# Reshaping a helical minibinder against a HAD-superfamily hydrolase

The starting design was a helical, 77-residue minibinder modelled against an actinomycete Cof-type hydrolase of the haloacid dehalogenase (HAD) superfamily. All structures and outcomes here came from computation, and no affinity was measured.

Target sequence: MHSLATPRLVATDLDGTALRTDGTVSSRTVAAFARVEESGAALVFVTGRPPRWMRPVADAVRHRGLAVCANGALVYDLHTERIVESHLIAVDALQEVVAQLRANVPGLAFSVEYEGGFAHESDFLIGRLDRKAQNVVCADSASLTSRPCAKLLALHPGMGPDELLATVHELVGHLVTATHSSGRGLIEMSAHGVTKATALAALAREHAVEAADVVAFGDMPNDLPMLSWAGTSYAVANAHPEVLAAVDHVTAANNDDGVALVLEELYT

Starting binder: SEEEFEEAIEEFEEVLDAFIANTDDEIEDELAEELLEAFIDIDDAHKEAVAESDKPIELREVRHQYRYAWRDNIYGQ

Modelled complex:
């Protein structure tokens, strides 16, 4: 059941939702985002991406909106290209988490996302974007854990992601918030209590917006807390079956401008 | 069709094997583009297979495993 009232905040995931599979944003979607902001509503992107990966997205959306980056740890203003809020894992917690995981789970490799860079142990397999980036360094665990970080990552070459997540949660879930979004044994950790959903809710409060006035879009199970919290939720047609079953409405796929279609209806 | 979906998967796995085995930075960008195209082919064939299938949830789950494989190897986080 659609509300006739225009939402006061639009929240959307990027990869697989607002972005086409090739990483672009269609001109139709850019125009829809402009209509949202012209109405006075807030536009918030909610992503696991770090700010250092956001330049192509910022360019594509014409530098509109705020981004909840790094799974909630960093709020990034796409217009000014500055981090405006940080929720970091403190050094003491970071050091204890790495010590506990290393002692109890042989074979882990660690990396950290800072506010302005990324550091990884030699055994941590980095992706294509990081292989040539200037702010990516290989370092040992003492160096990695010497400053606060937005995200700590643990990679295990042989464990599946659900098994590793359960183990990490049991060992250090009281110190950090752990999740995964990968098919590998790769666990992402944020400061305790920090998630995409809690960061989005905090931004909504800052804009004096109640959940009932939020429309949210997603495609993967890690979007479910945000989708459940928002007053109105949409999945794109390419979404995971769990997401399709849980949302209020389904729109067209990411490659068929699904987000834009809905925003055109809501923001005339 | 399910046949086209399975063919797209086989092509993706061949490109993925080449991507994983590669140590040449100059070729990596080309292989990454091929891997993206192979995943897009899976996604396109999957839509048709789901429309024809008695078990669409299973096909969607398989598609998502290949989305993970594509993204894990390109982004690393």
């Amino acid at each position: 059941m659609h509300s006739l009232a225009t939402p006061r905040l639009v929240a959307t995931d990027l990869d697989g939702t607002a972005l086409r599979t090739d990483g672009t944003v269609s001109s139709r979607t850019v125009a829809a985002f402009a209509r949202v902001e012209e109405s006075g509503a807030a536009l918030v992107f909610v992503t696991g991406r770090p700010p250092r990966w956001m330049r192509p997205v910022a360019d594509a959306v014409r530098h509109r909106g705020l981004a909840v980056c790094a799974n909630g740890a960093l709020v990034y203003d796409l217009h000014t290209e500055r981090i405006v809020e940080s929720h970091l894992i403190a050094v003491d917690a970071l050091q204890e988490v790495v010590a506990q995981l290393r002692a109890n789970v042989p074979g882990l490799a660690f990396s950290v996302e800072y506010e302005g860079g990324f550091a990884h142990e030699s055994d941590f397999l980095i992706g294509r974007l990081d292989r040539k980036a200037q702010n990516v360094v290989c370092a040992d665990s003492a160096s990695l854990t010497s400053r606060p970080c937005a995200k700590l990552l643990a990679l295990h070459p042989g464990m599946g992601p659900d098994e590793l997540l359960a183990t990490v949660h049991e060992l250090v879930g009281h110190l950090v918030t752990a999740t995964h979004s990968s098919g590998r044994g790769l666990i992402e950790m944020s400061a305790h209590g920090v998630t995409k959903a809690t960061a989005l809710a905090a931004l909504a409060r800052e804009h004096a917006v109640e959940a009932a006035d939020v429309v949210a879009f997603g495609d993967m199970p890690n979007d479910l807390p945000m989708l459940s919290w928002a007053g109105t939720s949409y999945a794109v047609a390419n979404a995971h079956p769990e997401v399709l079953a849980a949302v209020d409405h389904v729109t067209a796929a990411n490659n068929d401008d699904g987000v834009a279609l809905v925003l055109e209806e809501l923001y005339t | 069709s399910e046949e086209e979906f399975e063919e797209a998967i086989e092509e993706f796995e061949e490109v993925l094997d080449a991507f994983i085995a590669n140590t040449d930075d100059e070729i990596e960008d080309e292989l990454a583009e091929e891997l993206l195209e192979a995943f897009i082919d899976i996604d396109d064939a999957h839509k048709e297979a789901v429309a024809e299938s008695d078990k669409p949830i299973e096909l969607r789950e398989v598609r998502h495993q290949y989305r993970y494989a594509w993204r894990d190897n390109i982004y690393g986080q």

The binder's second and third helices lay mostly against target loops. On helix 2, Glu28 and Asp29 formed salt bridges with target Arg131 and Arg128, while Leu36, Phe39 and Ile40 gathered around target Thr21. On helix 3, Arg60 and His64 met the stretch around target Pro241, Tyr68 and Asp72 faced the loop around target Ser182, and Tyr75 rested on target Trp53.

Each variant was built on the parent sequence, the best design so far, and its swaps were kept only if the prediction improved.

## 1. I27V+R63Y

With I27V+R63Y, predicted binding went up, and both swaps were kept. Position 27 had no lasting target contact, and position 63 only grazed target Asn238, before and after. Elsewhere, Asp43 gained a hydrogen bond to target Thr21, but the swapped residues' own contacts did not explain the gain.

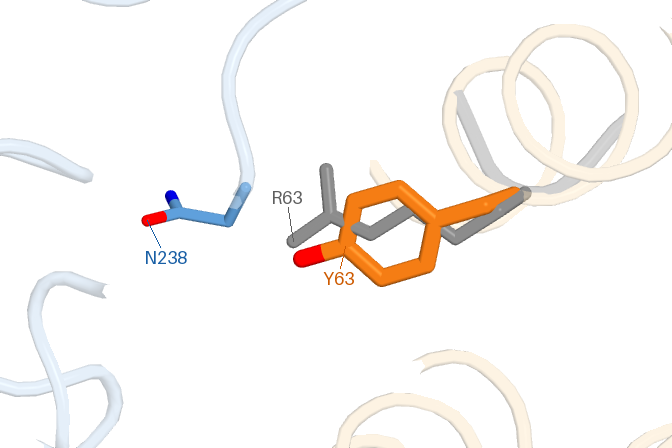
R63Y beside target Asn238, with the old side chain gray, the new one orange and the target blue. Dashes in these pictures mark polar contacts in a single prediction; some don't hold up in repeat predictions, and the text doesn't count them.

## 2. H64A+R67A+Y75V

Taken together, H64A+R67A+Y75V appeared to strongly disfavor binding in the model, and no reliable pose emerged. His64 had hydrogen-bonded to the target backbone at Asn238 and His240, Arg67 had paired with target Asp219, and Tyr75 had covered target Trp53 and Leu129. The short replacements presumably could not reach those partners.

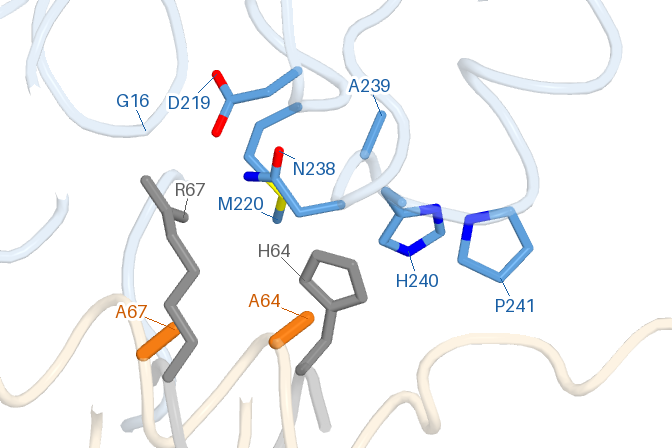
H64A and R67A with target Asp219, Met220, Asn238 and His240.

## 3. D29E+D43G+G76Q

Compared with the parent sequence, D29E+D43G+G76Q showed a loss of predicted affinity. Glu29 kept the salt bridge to target Arg128 but dropped the one to target Lys132. Gly43, lacking a side chain, gave up hydrogen bonds to target Thr21 and Asn255 and may have loosened helix 2. Gln76 made little contact.

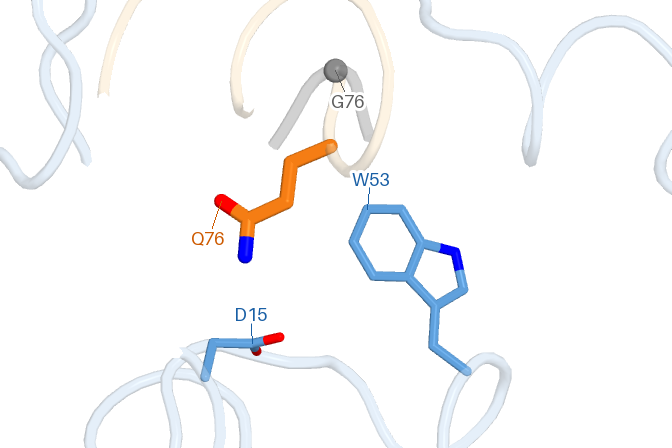
G76Q with target Asp15 and Trp53, the old binder overlaid on the new pose.

## 4. I57E+R60Y

With I57E+R60Y, computed binding went down. Position 57 made no stable contact either way. Arg60 had lain against target Pro241 and Leu244, whereas Tyr60 reached only the proline. Nearby, His64 lost its hydrogen bonds to the target backbone, a plausible source of the decline.

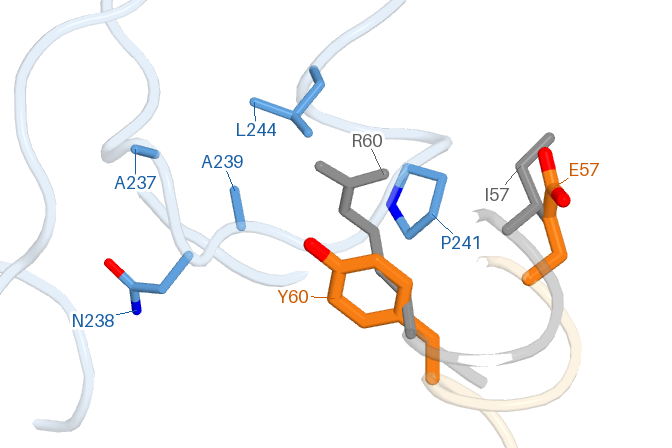
R60Y and I57E with target Asn238, Pro241 and Leu244.

## 5. D29T+Y75F

As a pair, D29T+Y75F was predicted to disfavor binding heavily, leaving the binder's placement uncertain. Threonine removed the charge that had paired with target Arg128 and Lys132. Phenylalanine kept the ring that had met target Trp53 but lacked the hydroxyl. Either change could have been responsible.

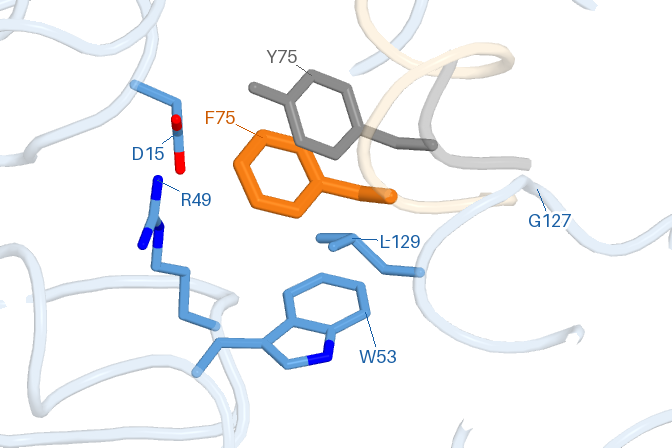
Y75F with target Arg49, Trp53 and Leu129.

## 6. I40L+Y63F+G76F

Relative to the parent sequence, I40L+Y63F+G76F showed a large loss of modelled affinity and gave no trustworthy pose. Ile40 had leaned on target Thr21, while Tyr63 and Gly76 had only skimmed the target. A bulky ring replacing flexible Gly76 may have crowded the binder's tail, though that swap was not isolated.

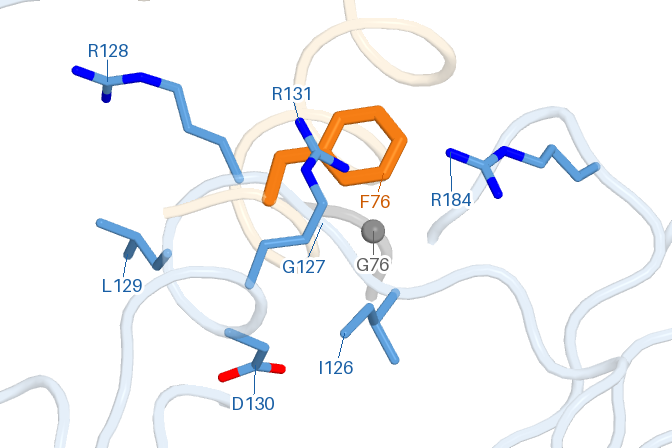
G76F overlaid on the earlier design's pose, with target Gly127, Arg128 and Arg184.

## 7. Y68Q+D72T

With Y68Q+D72T, predicted binding stayed about level, so the parent sequence stood. Gln68 lost the tyrosine's contact with target Met220 but hydrogen-bonded to the backbone of target Ser181. Thr72 stayed against target Arg184 without the aspartate's hydrogen bonds. This target loop seemed to tolerate neutral polar partners.

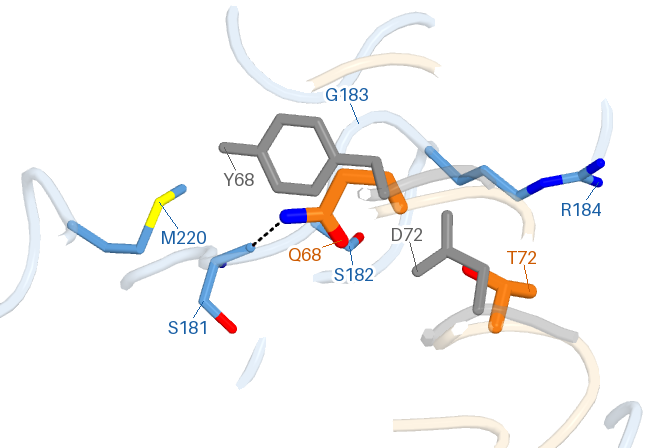
Y68Q and D72T with target Ser181 through Arg184 and Met220.

## 8. L36N+D72Y+Q77M

As a set, L36N+D72Y+Q77M appeared to sharply disfavor computed binding. Polar Asn36 abandoned the leucine's packing against target Thr21 and Asp22, and Ile40 also came off that threonine. Tyr72 traded hydrogen bonds to target Ser182 and Gly183 for contact with target Leu155 and Leu186. Met77 kept target Trp53 but lost target Leu153.

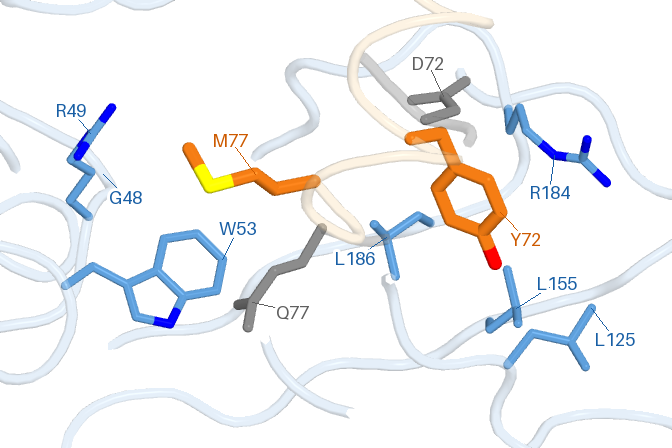
Q77M and D72Y with target Trp53, Leu155, Arg184 and Leu186.

## 9. D29N+R60Y+Y68R

Against the parent sequence, D29N+R60Y+Y68R showed lower predicted affinity. Asn29 reduced two salt bridges to a hydrogen bond with target Arg128, and Tyr60 exchanged target Leu244 for target His240. Arg68 replaced aromatic packing with a positive charge near target Arg184, where repulsion was likely.

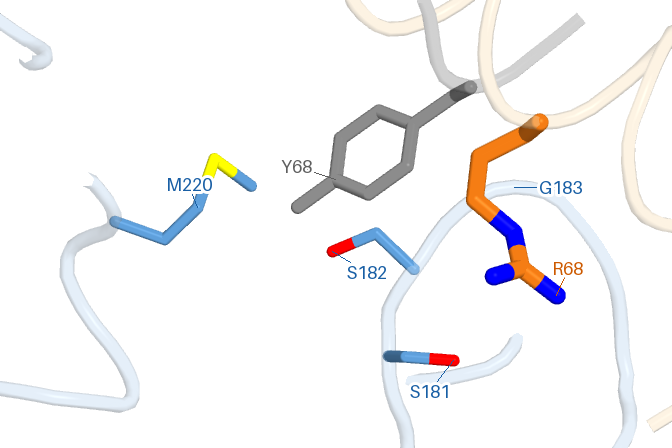
Y68R with target Ser181, Ser182, Gly183 and Met220.

## 10. I40T+E61Q+G76E

With I40T+E61Q+G76E, modelled binding fell steeply. The smaller Thr40 scarcely reached target Thr21, and Gln61 lost a faint contact with target Pro241. Glu76 brought a negative charge close to target Glu188. That mismatch may have displaced its neighbor Tyr75, which left target Trp53.

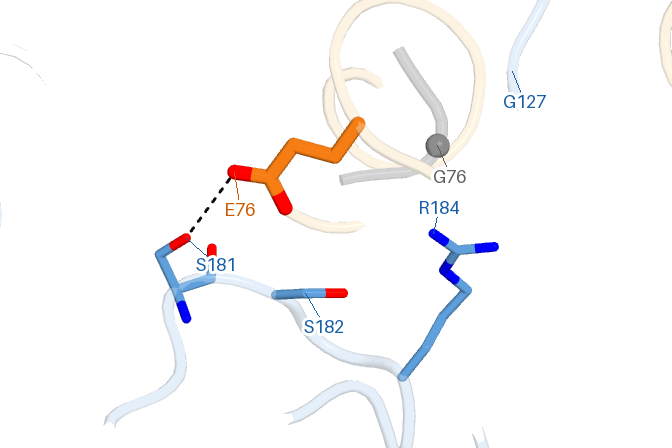
G76E with target Gly127, Ser181, Ser182 and Arg184.

## 11. R60K+D72P

In combination, R60K+D72P was predicted to disfavor binding severely, with no dependable pose. Lysine preserved the charge of Arg60, which had sat on target Pro241 and Leu244. Proline could not replace Asp72's hydrogen bonds and tends to disrupt helices, making it a plausible but unproven cause.

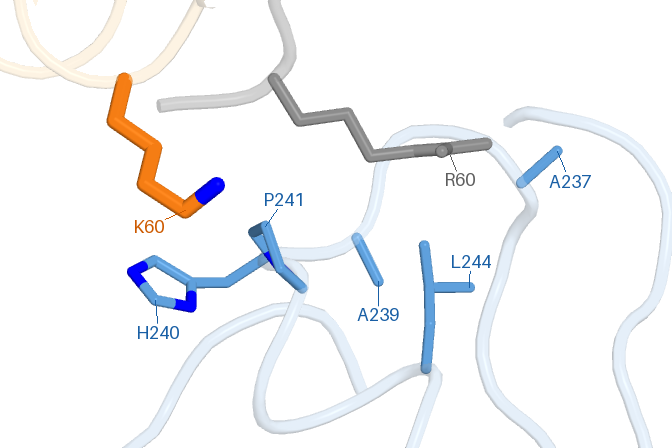
R60K overlaid on the earlier design's pose, with target Ala237, Pro241 and Leu244.

## 12. R60I+D72Y+Q77M

Next to the parent sequence, R60I+D72Y+Q77M showed much lower computed affinity. Ile60 lost target Leu244, Met77 lost target Leu153, and Tyr72 again forfeited the aspartate's hydrogen bonds. Although unchanged, Leu36 and Ile40 both left target Thr21, suggesting that the binder had shifted.

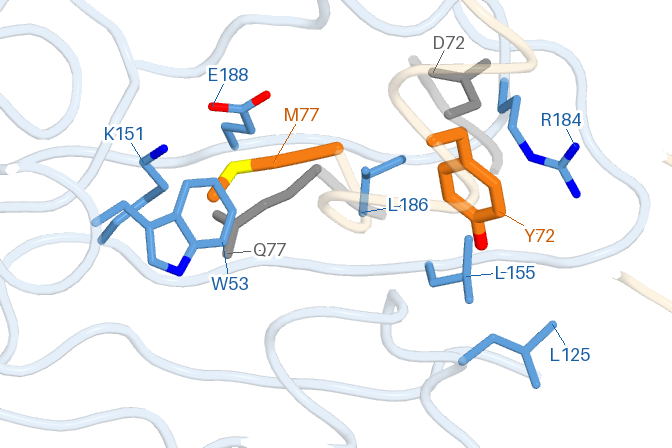
Q77M and D72Y with target Trp53, Lys151 and Arg184.

## 13. T23E+F39L+E61Y

With T23E+F39L+E61Y, predicted binding rose, and all three swaps joined the parent sequence. Position 23 stayed off the interface, and Leu39 maintained contact with target Thr21. Where Glu61 had only brushed target Pro241, Tyr61 settled against target His240 and Pro241. Aromatic rings pack well against both residues, so this was the likeliest contributor.

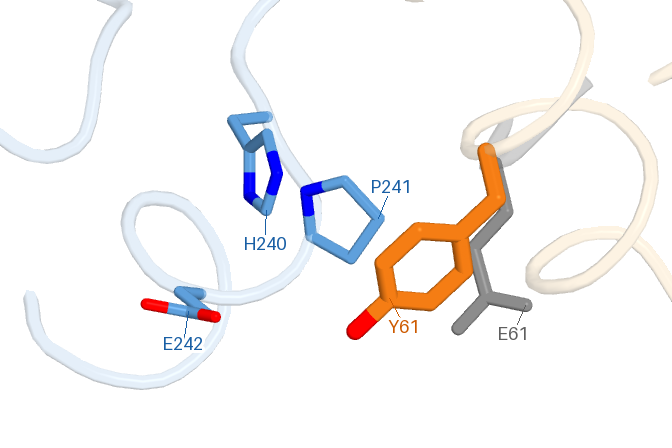
E61Y with target His240, Pro241 and Glu242.

## 14. D25E+K55N+D72N

Taken together, D25E+K55N+D72N appeared to favor binding in the model and was carried forward. Position 25 still just grazed target Lys132, and position 55 made no lasting contact. Asn72 gave up a salt bridge with target Arg184 but stayed against it, and now hydrogen-bonded to the backbone of target Ser182. A negative charge there seemed dispensable.

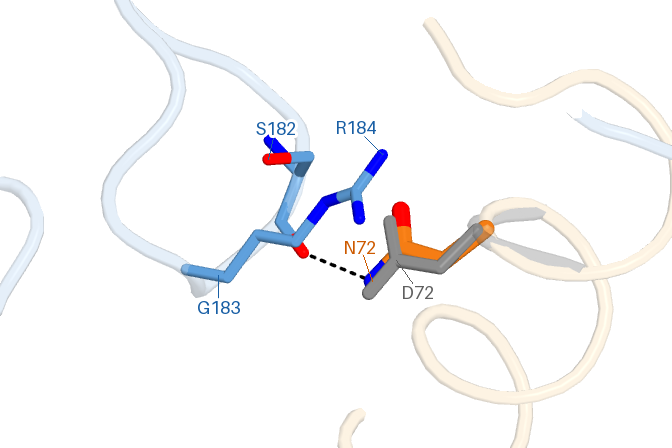
D72N with target Ser182, Gly183 and Arg184.

## 15. E25Q+R60Y+Q77V

Compared with the parent sequence, E25Q+R60Y+Q77V showed a drop in expected affinity. Position 25 remained marginal, and this time Tyr60 retained the arginine's contacts. Val77 still touched target Leu153 but lost target Trp53 and the hydrogen bonds to target Glu113 and Lys151, suggesting that glutamine's reach and amide mattered.

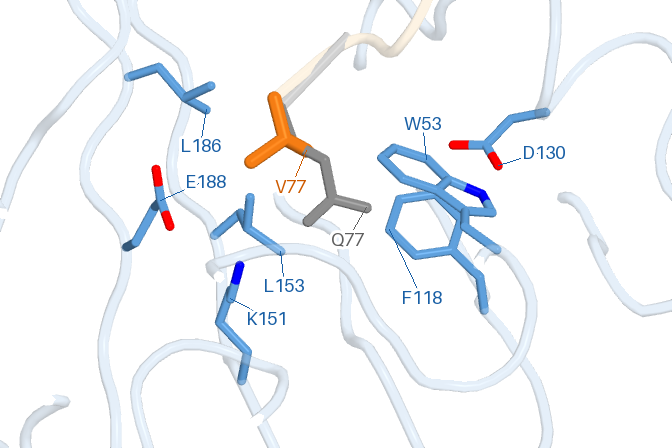
Q77V with target Trp53, Lys151 and Leu153.

## 16. L36H+D43Q+R71L

With L36H+D43Q+R71L, predicted binding dropped sharply, and the binder could not be placed reliably. Leu36 and Asp43 had both held target Thr21, and Arg71 had hydrogen-bonded to target Ser181, which a leucine side chain cannot do. Disturbing both patches at once may have been too much.

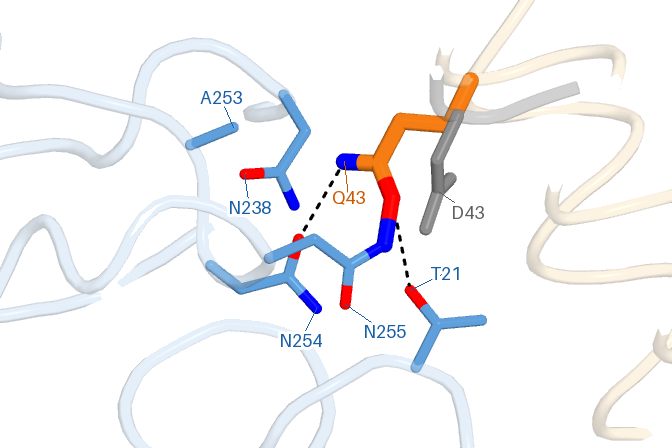
D43Q with target Thr21, Asn238 and Asn255.

## The resulting design

Variant 14 was the best overall, combining T23E+D25E+I27V+F39L+K55N+E61Y+R63Y+D72N. It was predicted to bind far better than the start, with a confidently modelled interface.

Final binder: SEEEFEEAIEEFEEVLDAFIANEDEEVEDELAEELLEALIDIDDAHKEAVAESDNPIELRYVYHQYRYAWRNNIYGQ

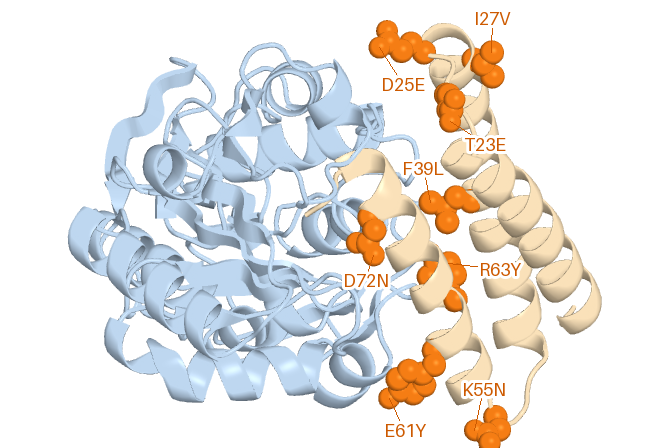
The final complex, with the target pale blue, the binder pale orange and side chains that differ from the start as orange spheres.

## What this target wants

Because swaps always came in groups, preferences at single positions are inferences. On helix 2, the predictions favored Asp29 facing target Arg128 and Lys132, nonpolar Leu36, Leu39 and Ile40 around target Thr21, and Asp43 hydrogen-bonding beside them.

On helix 3, they favored Arg60 and an aromatic residue at 61 against target Pro241, with His64 bonding to the nearby target backbone and Arg67 and Arg71 supplying further hydrogen bonds. Position 68 accepted tyrosine or glutamine, and 72 suited a small polar side chain. The binder's end fared best with Tyr75 and Gln77 on target Trp53 and glycine between them.

The predictions argued against like charges near target Arg184 or Glu188, tyrosine or proline at binder position 72, larger residues at 76, and polar replacements at 36 or 40.